The target was a glutaredoxin domain-containing protein from Caryophyllales.

Target sequence: MDTLRPLVDEKPVVIFSRNNSDPVSHSMKQLFTSYGANPVVYELNQLPNRQEVENALDQVAVQTPSVPAIFIGGNFIGGANDVIGLQVRGELVQKLIDARAIWFWNRNQ

Starting nanobody, numbered sequentially along the chain: QLQLVESGGGLVQAGGSMRLSCAASRNIQYFALGWHRQAPGKQRELVAKILATYTDYADSVKGRFTISRDNTKNTVYLQMNSLKVEDTAVYYCAAVYGGGRKTYWGQGTQVTVSS

Predicted starting complex, target first:
């Protein structure tokens, strides 16, 4: 997590992808954008510390493949299936609001 | 640019029902949509909001009002049941994209609930 911390705290939604050709990572970016979020995507093949970041993700993800790896509010969510799980359960928008990734009209405003 | 036009308001007896509609001038798929209301002399307040499958309501209307949307018609609805005199207000349709950067407002439609 020390290696990941500055990256996952930079924006409310952070996606790690292998490269810019990954269709799953692109689909995740489009999903978050459709909710009004502005995710940052880190392409591992372009990071100067790629091996350190990959090792850190392998420790956190515990899944194969370890990318795409999605963080919301600095917290590891998982891969695309985990995000879709949140969506189906109706939990994704609340997590985005809690992370200040999106907002629209509070009850008292 | 997005334009919103409300319809369906009018006079209704307490305990009655009314459905408001809001037609959008373009595709609303990526917008958060909502209904706000303003009674005379009061501040505008959120009534209901929807984004994808997420909905939320003011406590005063929970269980009585339902927000829904039909993206194929670029329309958002407010179904109002068990209406009370205190629901009397001008109801405004609202839309926002990009995390609340700009809210688009309709002109409003009057709802009057008589006892």
């Amino acid at each position: 997590m020390d290696t990941l911390r500055p990256l996952v705290d930079e924006k409310p939604v952070v996606i790690f992808s292998r490269n810019n050709s990954d269709p799953v990572s692109h689909s995740m970016k489009q999903l978050f954008t459709s909710y009004g979020a502005n995710p940052v995507v880190y392409e591992l093949n372009q990071l100067p510390n790629r091996q350190e970041v990959e090792n850190a993700l392998d420790q956190v993800a515990v899944q194969t493949p370890s990318v795409p790896a999605i963080f919301i509010g600095g917290n590891f969510i998982g891969g695309a299936n985990d995000v879709i799980g949140l969506q189906v359960r109706g939990e994704l928008v609340q997590k985005l609001i809690d992370a200040r990734a999106i907002w629209f009209w509070n009850r008292n405003q | 640019q997005l334009q919103l036009v409300e319809s369906g308001g009018g006079l209704v007896q307490a305990g009655g029902s009314m459905r408001l509609s809001c037609a959008a001038s373009r595709n609303i798929q990526y917008f958060a949509l909502g209904w706000h209301r303003q009674a005379p002399g009061k501040q505008r307040e959120l009534v209901a909001k929807i984004l994808a499958t997420y909905t939320d309501y003011a406590d005063s209307v929970k269980g009585r009002f339902t927000i829904s949307r039909d993206n194929t018609k670029n329309t958002v609805y407010l179904q109002m049941n068990s209406l009370k005199v205190e629901d009397t207000a001008v109801y405004y349709c609202a839309a926002v994209y990009g995390g609340g950067r700009k809210t688009y407002w309709g002109q409003g439609t009057q709802v009057t609930v008589s006892s």

All structures and outcomes were computed, and none was measured in a laboratory.

The first variant carried A32G in the binder's CDR1, where alanine had rested against target F104. It was predicted to engage the target more strongly than the starting design did, and became the incumbent, the base for further substitutions. Glycine only grazed target F104 and W105, but binder V96 gained packing with target W103 and F104, and binder Y54 a hydrogen bond to target Q94. Removing the methyl group may have let the aromatic rings settle better.

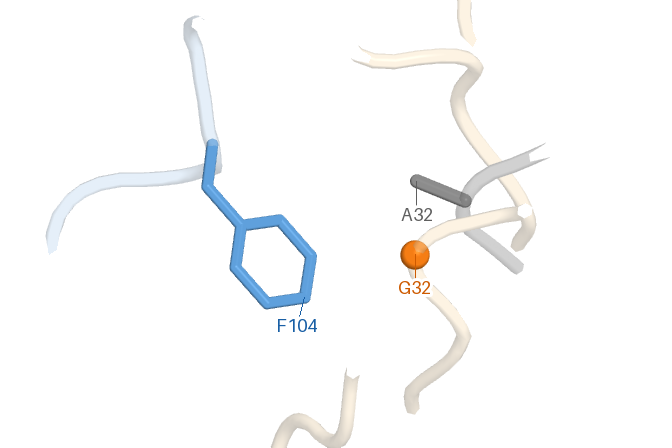
A32G beside target F104, with the old side chain gray, the new one orange and target residues blue. The close-ups each come from a single predicted structure, whose polar contacts are dashed; the text counts only contacts that most of the models share.

I50W enlarged a CDR2 residue that had only brushed target F104. The model suggested essentially no effect on binding, and the incumbent stayed. Tryptophan made no more contact than isoleucine had, so its bulk probably lay outside the interface.

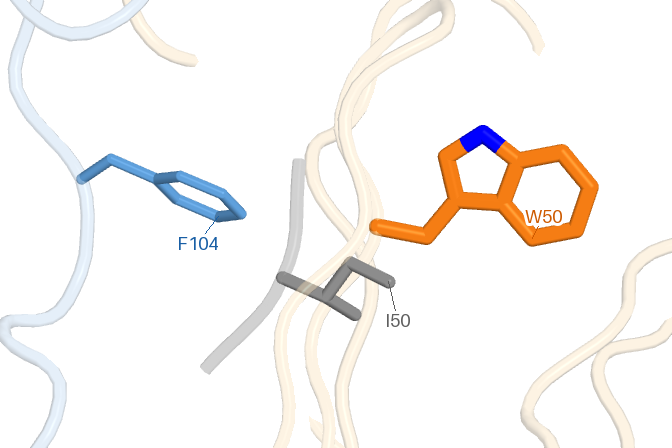
I50W with target F104.

Y57E placed an acid in CDR2, where tyrosine had lightly touched target R107. Predicted binding was about the same, and the substitution was not kept. Glutamate formed no salt bridge, apparently being poorly placed to use the nearby charge.

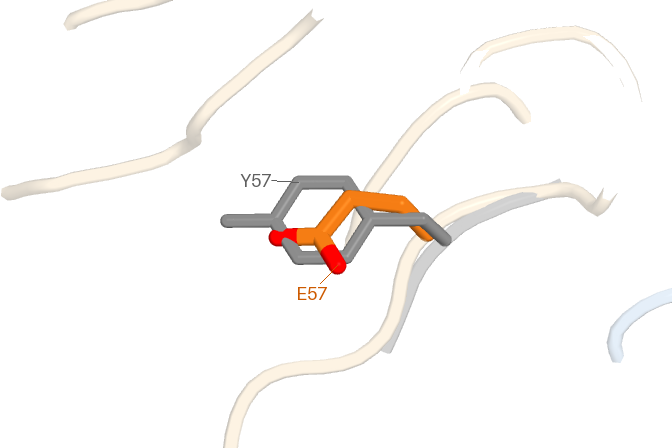
Y57E, with the old binder laid onto the new pose and no target residue close enough to draw.

D56Y replaced the CDR2 aspartate that had formed a salt bridge with target R107. Binding dropped sharply, per the model. No reliable pose emerged, and the likely cause was that a neutral ring could not replace the charge pairing.

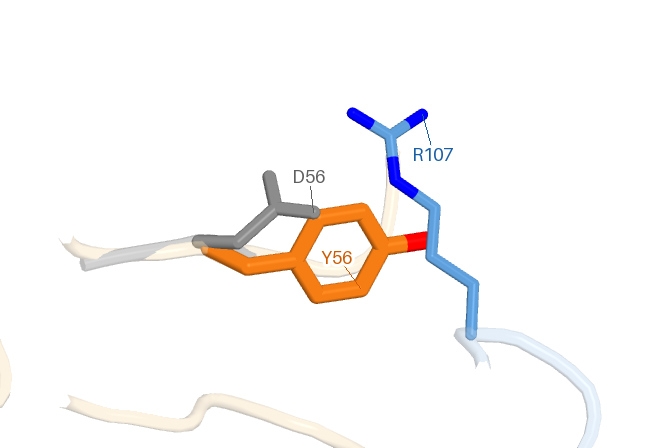
D56Y laid onto the earlier design's pose, with target R107.

D56K reversed the charge of that same partner of target R107. It was computed to be unfavorable for binding. Lysine found no stable contact, the pose shifted, and binder D59 also lost its salt bridge to R107. The missing acid again seemed responsible, though the contacts did not explain why lysine cost less than tyrosine.

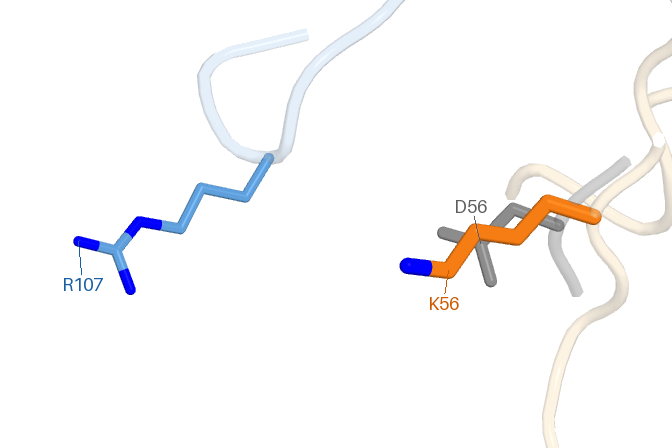
D56K with target R107.

Y54Q changed a CDR2 tyrosine that had lain against target V93, Q94, I97 and F104 and hydrogen-bonded to Q94. According to the prediction, this variant bound worse than the incumbent. Its pose was uncertain, but glutamine was plausibly too small and polar to cover this largely hydrophobic patch.

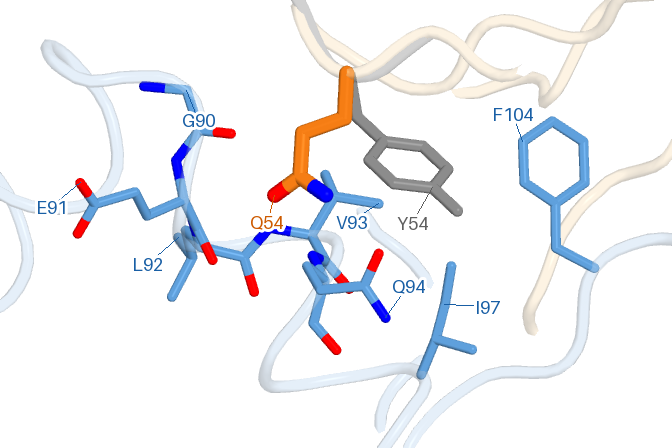
Y54Q laid onto the earlier design's pose, with target G90, E91, L92, V93, Q94, I97 and F104.

G99Y altered a CDR3 glycine that had skimmed target Y35 and G36. The variant was predicted to engage the target far more strongly, and became the incumbent. Tyrosine lay along target R100, A101, I102 and W103, while binder Y30 gained contact with target T33 and binder Y54 let go of target Q94. Replacing a flexible glycine may have steadied CDR3 against the target loop.

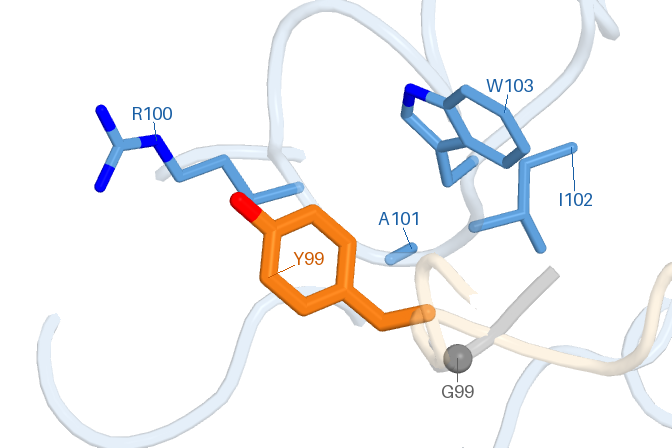
G99Y, with the old binder laid onto the new pose, beside target R100, A101, I102 and W103.

G100W changed the next CDR3 glycine, which had been in marginal contact with target W103. The model indicated that it likely diminished binding. The new tryptophan found no lasting partner, and binder Y99 moved from target R100 and I102 toward N38, suggesting that the bulk disturbed the loop.

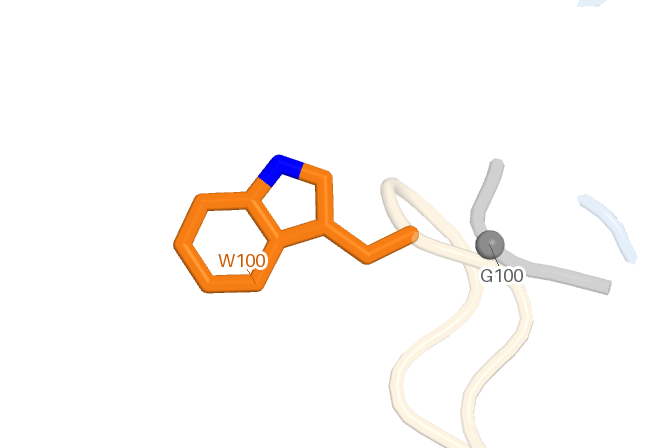
G100W, with no target residue close enough to draw.

I50V+L51I changed two CDR2 residues, the first grazing target F104 and the second packed against target Y35, V93 and F104. Predicted binding was stronger, and both passed into the incumbent. Each position kept its partners, while binder A52 gained target S34 and binder Y54 traded target F104 for G90. A subtly better hydrophobic fit seemed likely, though neither substitution could be credited alone.

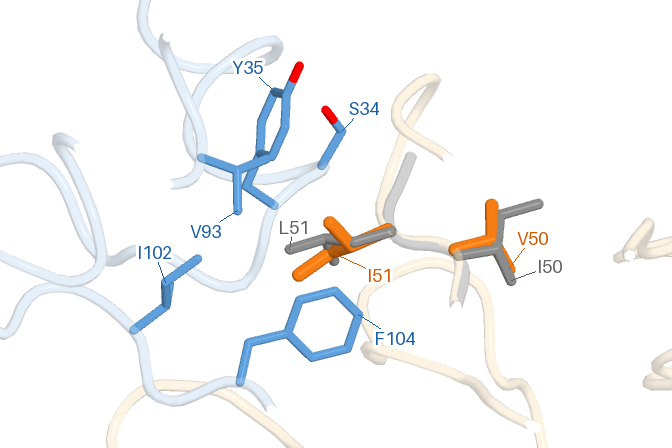
I50V+L51I with target S34, Y35, V93, I102 and F104.

D56I put a branched hydrocarbon in place of the aspartate paired with target R107. Modelled binding fell steeply. The binder could not be placed with confidence, consistent with a need for negative charge at this position.

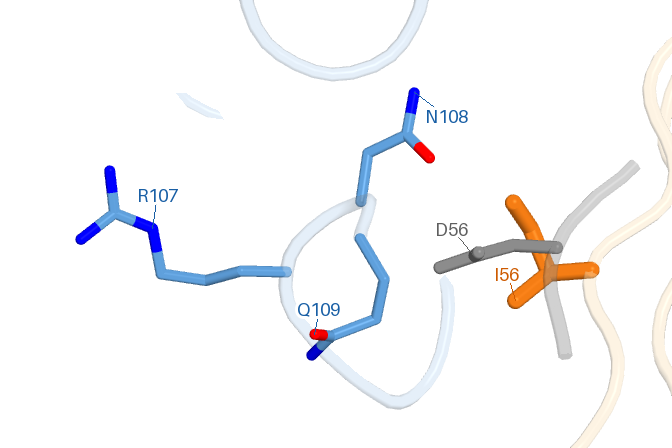
D56I with target R107, N108 and Q109.

G34V+A94L enlarged two binder residues beside target W105, which the CDR1 glycine had brushed and the CDR3 alanine had packed against. The pair was computed to be highly unfavorable for binding. No dependable pose resulted. Either larger side chain, or both, may have filled the space that the target's indole ring needed.

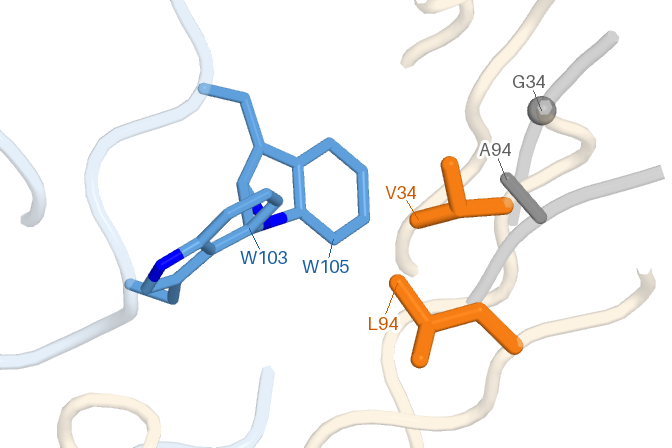
G34V+A94L with target W103 and W105.

K49Y+I51M lay in CDR2. The lysine had packed against target F104 and W105 and hydrogen-bonded to the W105 backbone, while the isoleucine had met target Y35, V93 and F104. According to the prediction, the variant bound far worse than the incumbent. Its pose was unresolved, and a lost hydrogen bond could not be separated from altered packing as the cause.

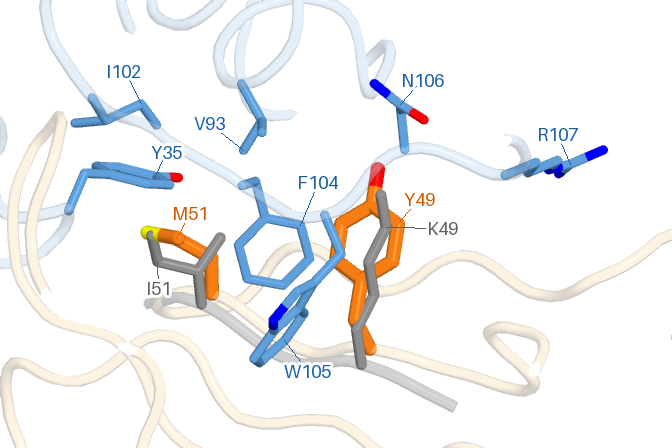
K49Y+I51M with target Y35, V93, I102, F104, W105, N106 and R107.

Y99R replaced the CDR3 tyrosine then resting on target R100 and I102. The variant was predicted to engage the target about as strongly as the incumbent, which was retained. Arginine hydrogen-bonded to the backbone of target R100 and lay against A101, so an aromatic ring appeared dispensable here.

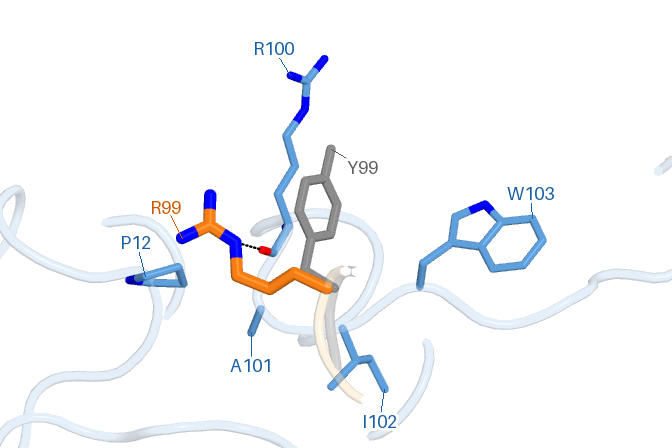
Y99R with target P12, R100, A101, I102 and W103.

Y99D+T103W changed that same tyrosine along with the CDR3 threonine that had both packed against and hydrogen-bonded to target W105. The model suggested greatly diminished binding. It gave no trustworthy pose. Crowding of target W105 and loss of its hydrogen bond were plausible causes, but the aspartate could also have contributed.

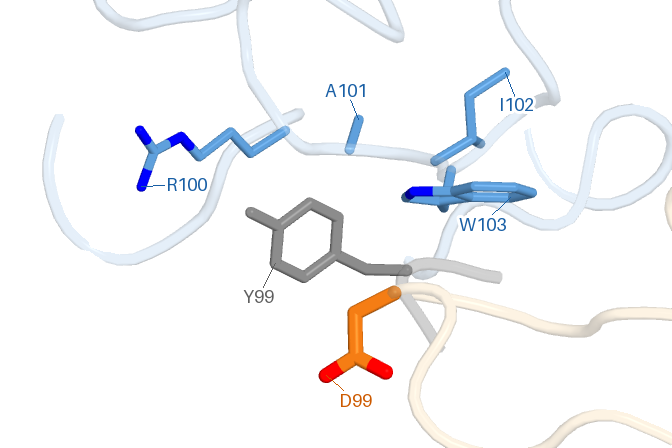
Y99D, one substitution of the pair, with target R100, A101, I102 and W103.

A52G+Y54S shortened two CDR2 residues, the alanine against target S34 and Y35 and the tyrosine against target G90 and V93. Predicted binding was weaker. Both replacements made only glancing contact, and new hydrogen bonds from binder T53 to target Y35 and Q87 apparently did not repay the lost packing.

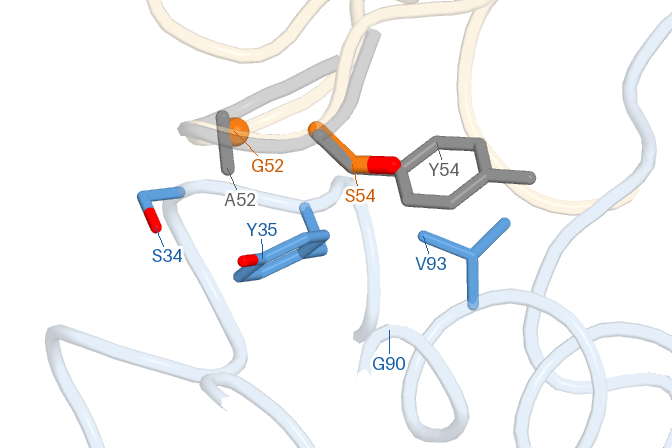
A52G+Y54S with target S34, Y35, G90 and V93.

R101F exchanged a CDR3 arginine that had scarcely reached target W103. Binding held roughly steady, per the model, and the incumbent stayed. Phenylalanine did pack against that tryptophan, but perhaps too near the edge of the interface to matter.

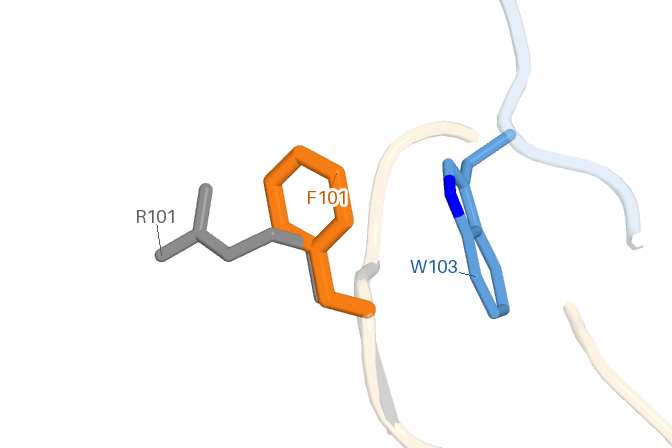
R101F with target W103.

I51M+G98S altered the CDR2 isoleucine against target Y35, V93 and F104, and a CDR3 glycine whose backbone had hydrogen-bonded to that of target W103. The combination was computed to be strongly unfavorable. Methionine exchanged target V93 for I102, while serine kept the backbone bond and added one to target G36. Binder Y99 lost target R100 and I102, hinting at a displaced loop, though either substitution might have been responsible.

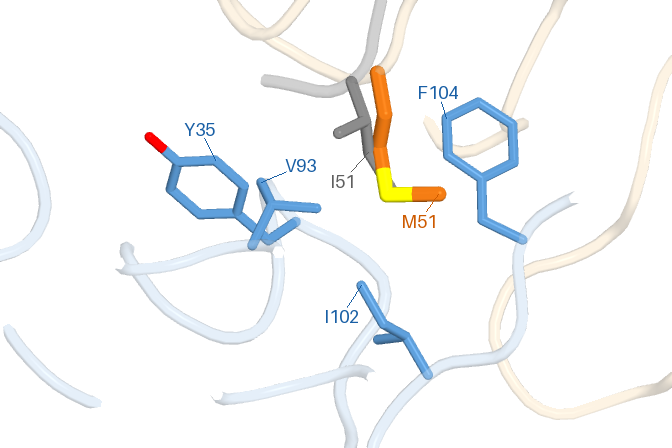
I51M, one substitution of the pair, with target Y35, V93, I102 and F104.

G98A alone added a methyl group to the glycine bonded to target W103. According to the prediction, it bound far worse than the incumbent. Alanine kept the bond and met target G36 and I102, but binder I51, Y54 and Y99 lost target V93, G90 and R100, respectively. Even a small side chain here seemed to push the surfaces out of register.

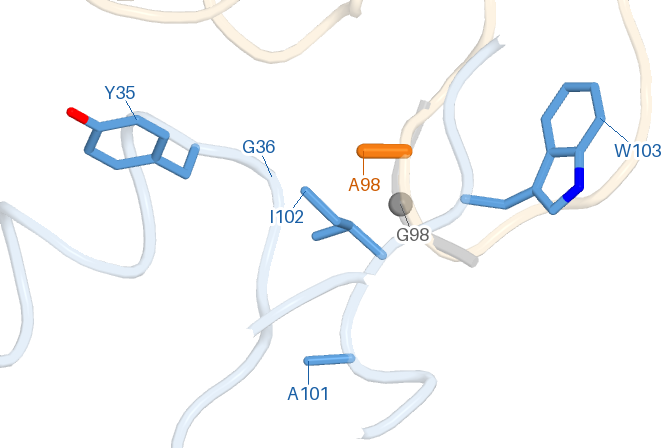
G98A with target Y35, G36, A101, I102 and W103.

Y99S removed the CDR3 ring that had rested on target R100 and I102. The variant was predicted to engage the target about as strongly as the incumbent, and was not adopted. Serine only skimmed target R100 through W103, suggesting that the earlier gain owed more to replacing glycine than to tyrosine's packing.

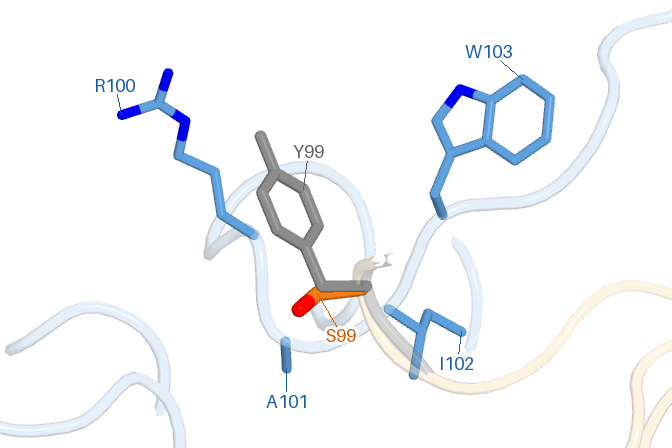
Y99S with target R100, A101, I102 and W103.

The best design was therefore A32G+I50V+L51I+G99Y, which had a confidently modelled interface and was predicted to bind far better than the start.

Final sequence: QLQLVESGGGLVQAGGSMRLSCAASRNIQYFGLGWHRQAPGKQRELVAKVIATYTDYADSVKGRFTISRDNTKNTVYLQMNSLKVEDTAVYYCAAVYGYGRKTYWGQGTQVTVSS

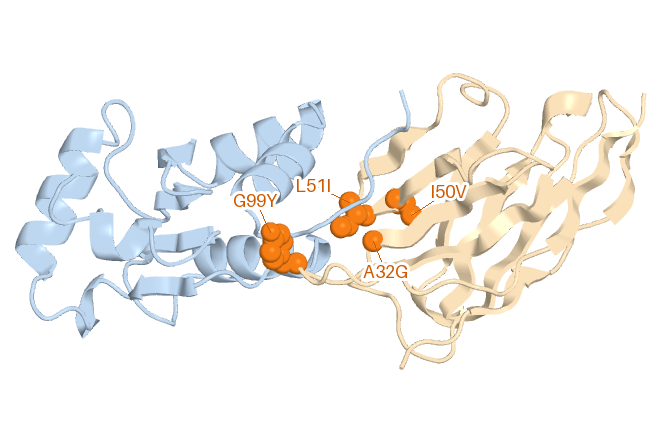
The final complex, with the target pale blue, the binder pale orange and side chains that differ from the start as orange spheres.

The predictions favored a binder that fitted closely around the target loop from R100 to R107. Binder H36, L46, K49, A94, V96 and T103 surrounded target W105, with K49 and T103 supplying hydrogen bonds, and every paired substitution that added bulk there fared much worse. Target R107 called for an acid at binder position 56, accompanied by D59. The patch formed by target Y35, V93 and F104 suited hydrophobic CDR2 side chains, best of all I51 beside V50, with A52 and Y54 intact.

Elsewhere in the binder, the predictions preferred glycine at 32 and especially at 98, whereas 99 accepted tyrosine, arginine or serine. They argued against removing the charge at 56, shrinking 54, crowding target W105 or placing a large ring at binder position 100, and offered no reward for tryptophan at 50, glutamate at 57 or phenylalanine at 101.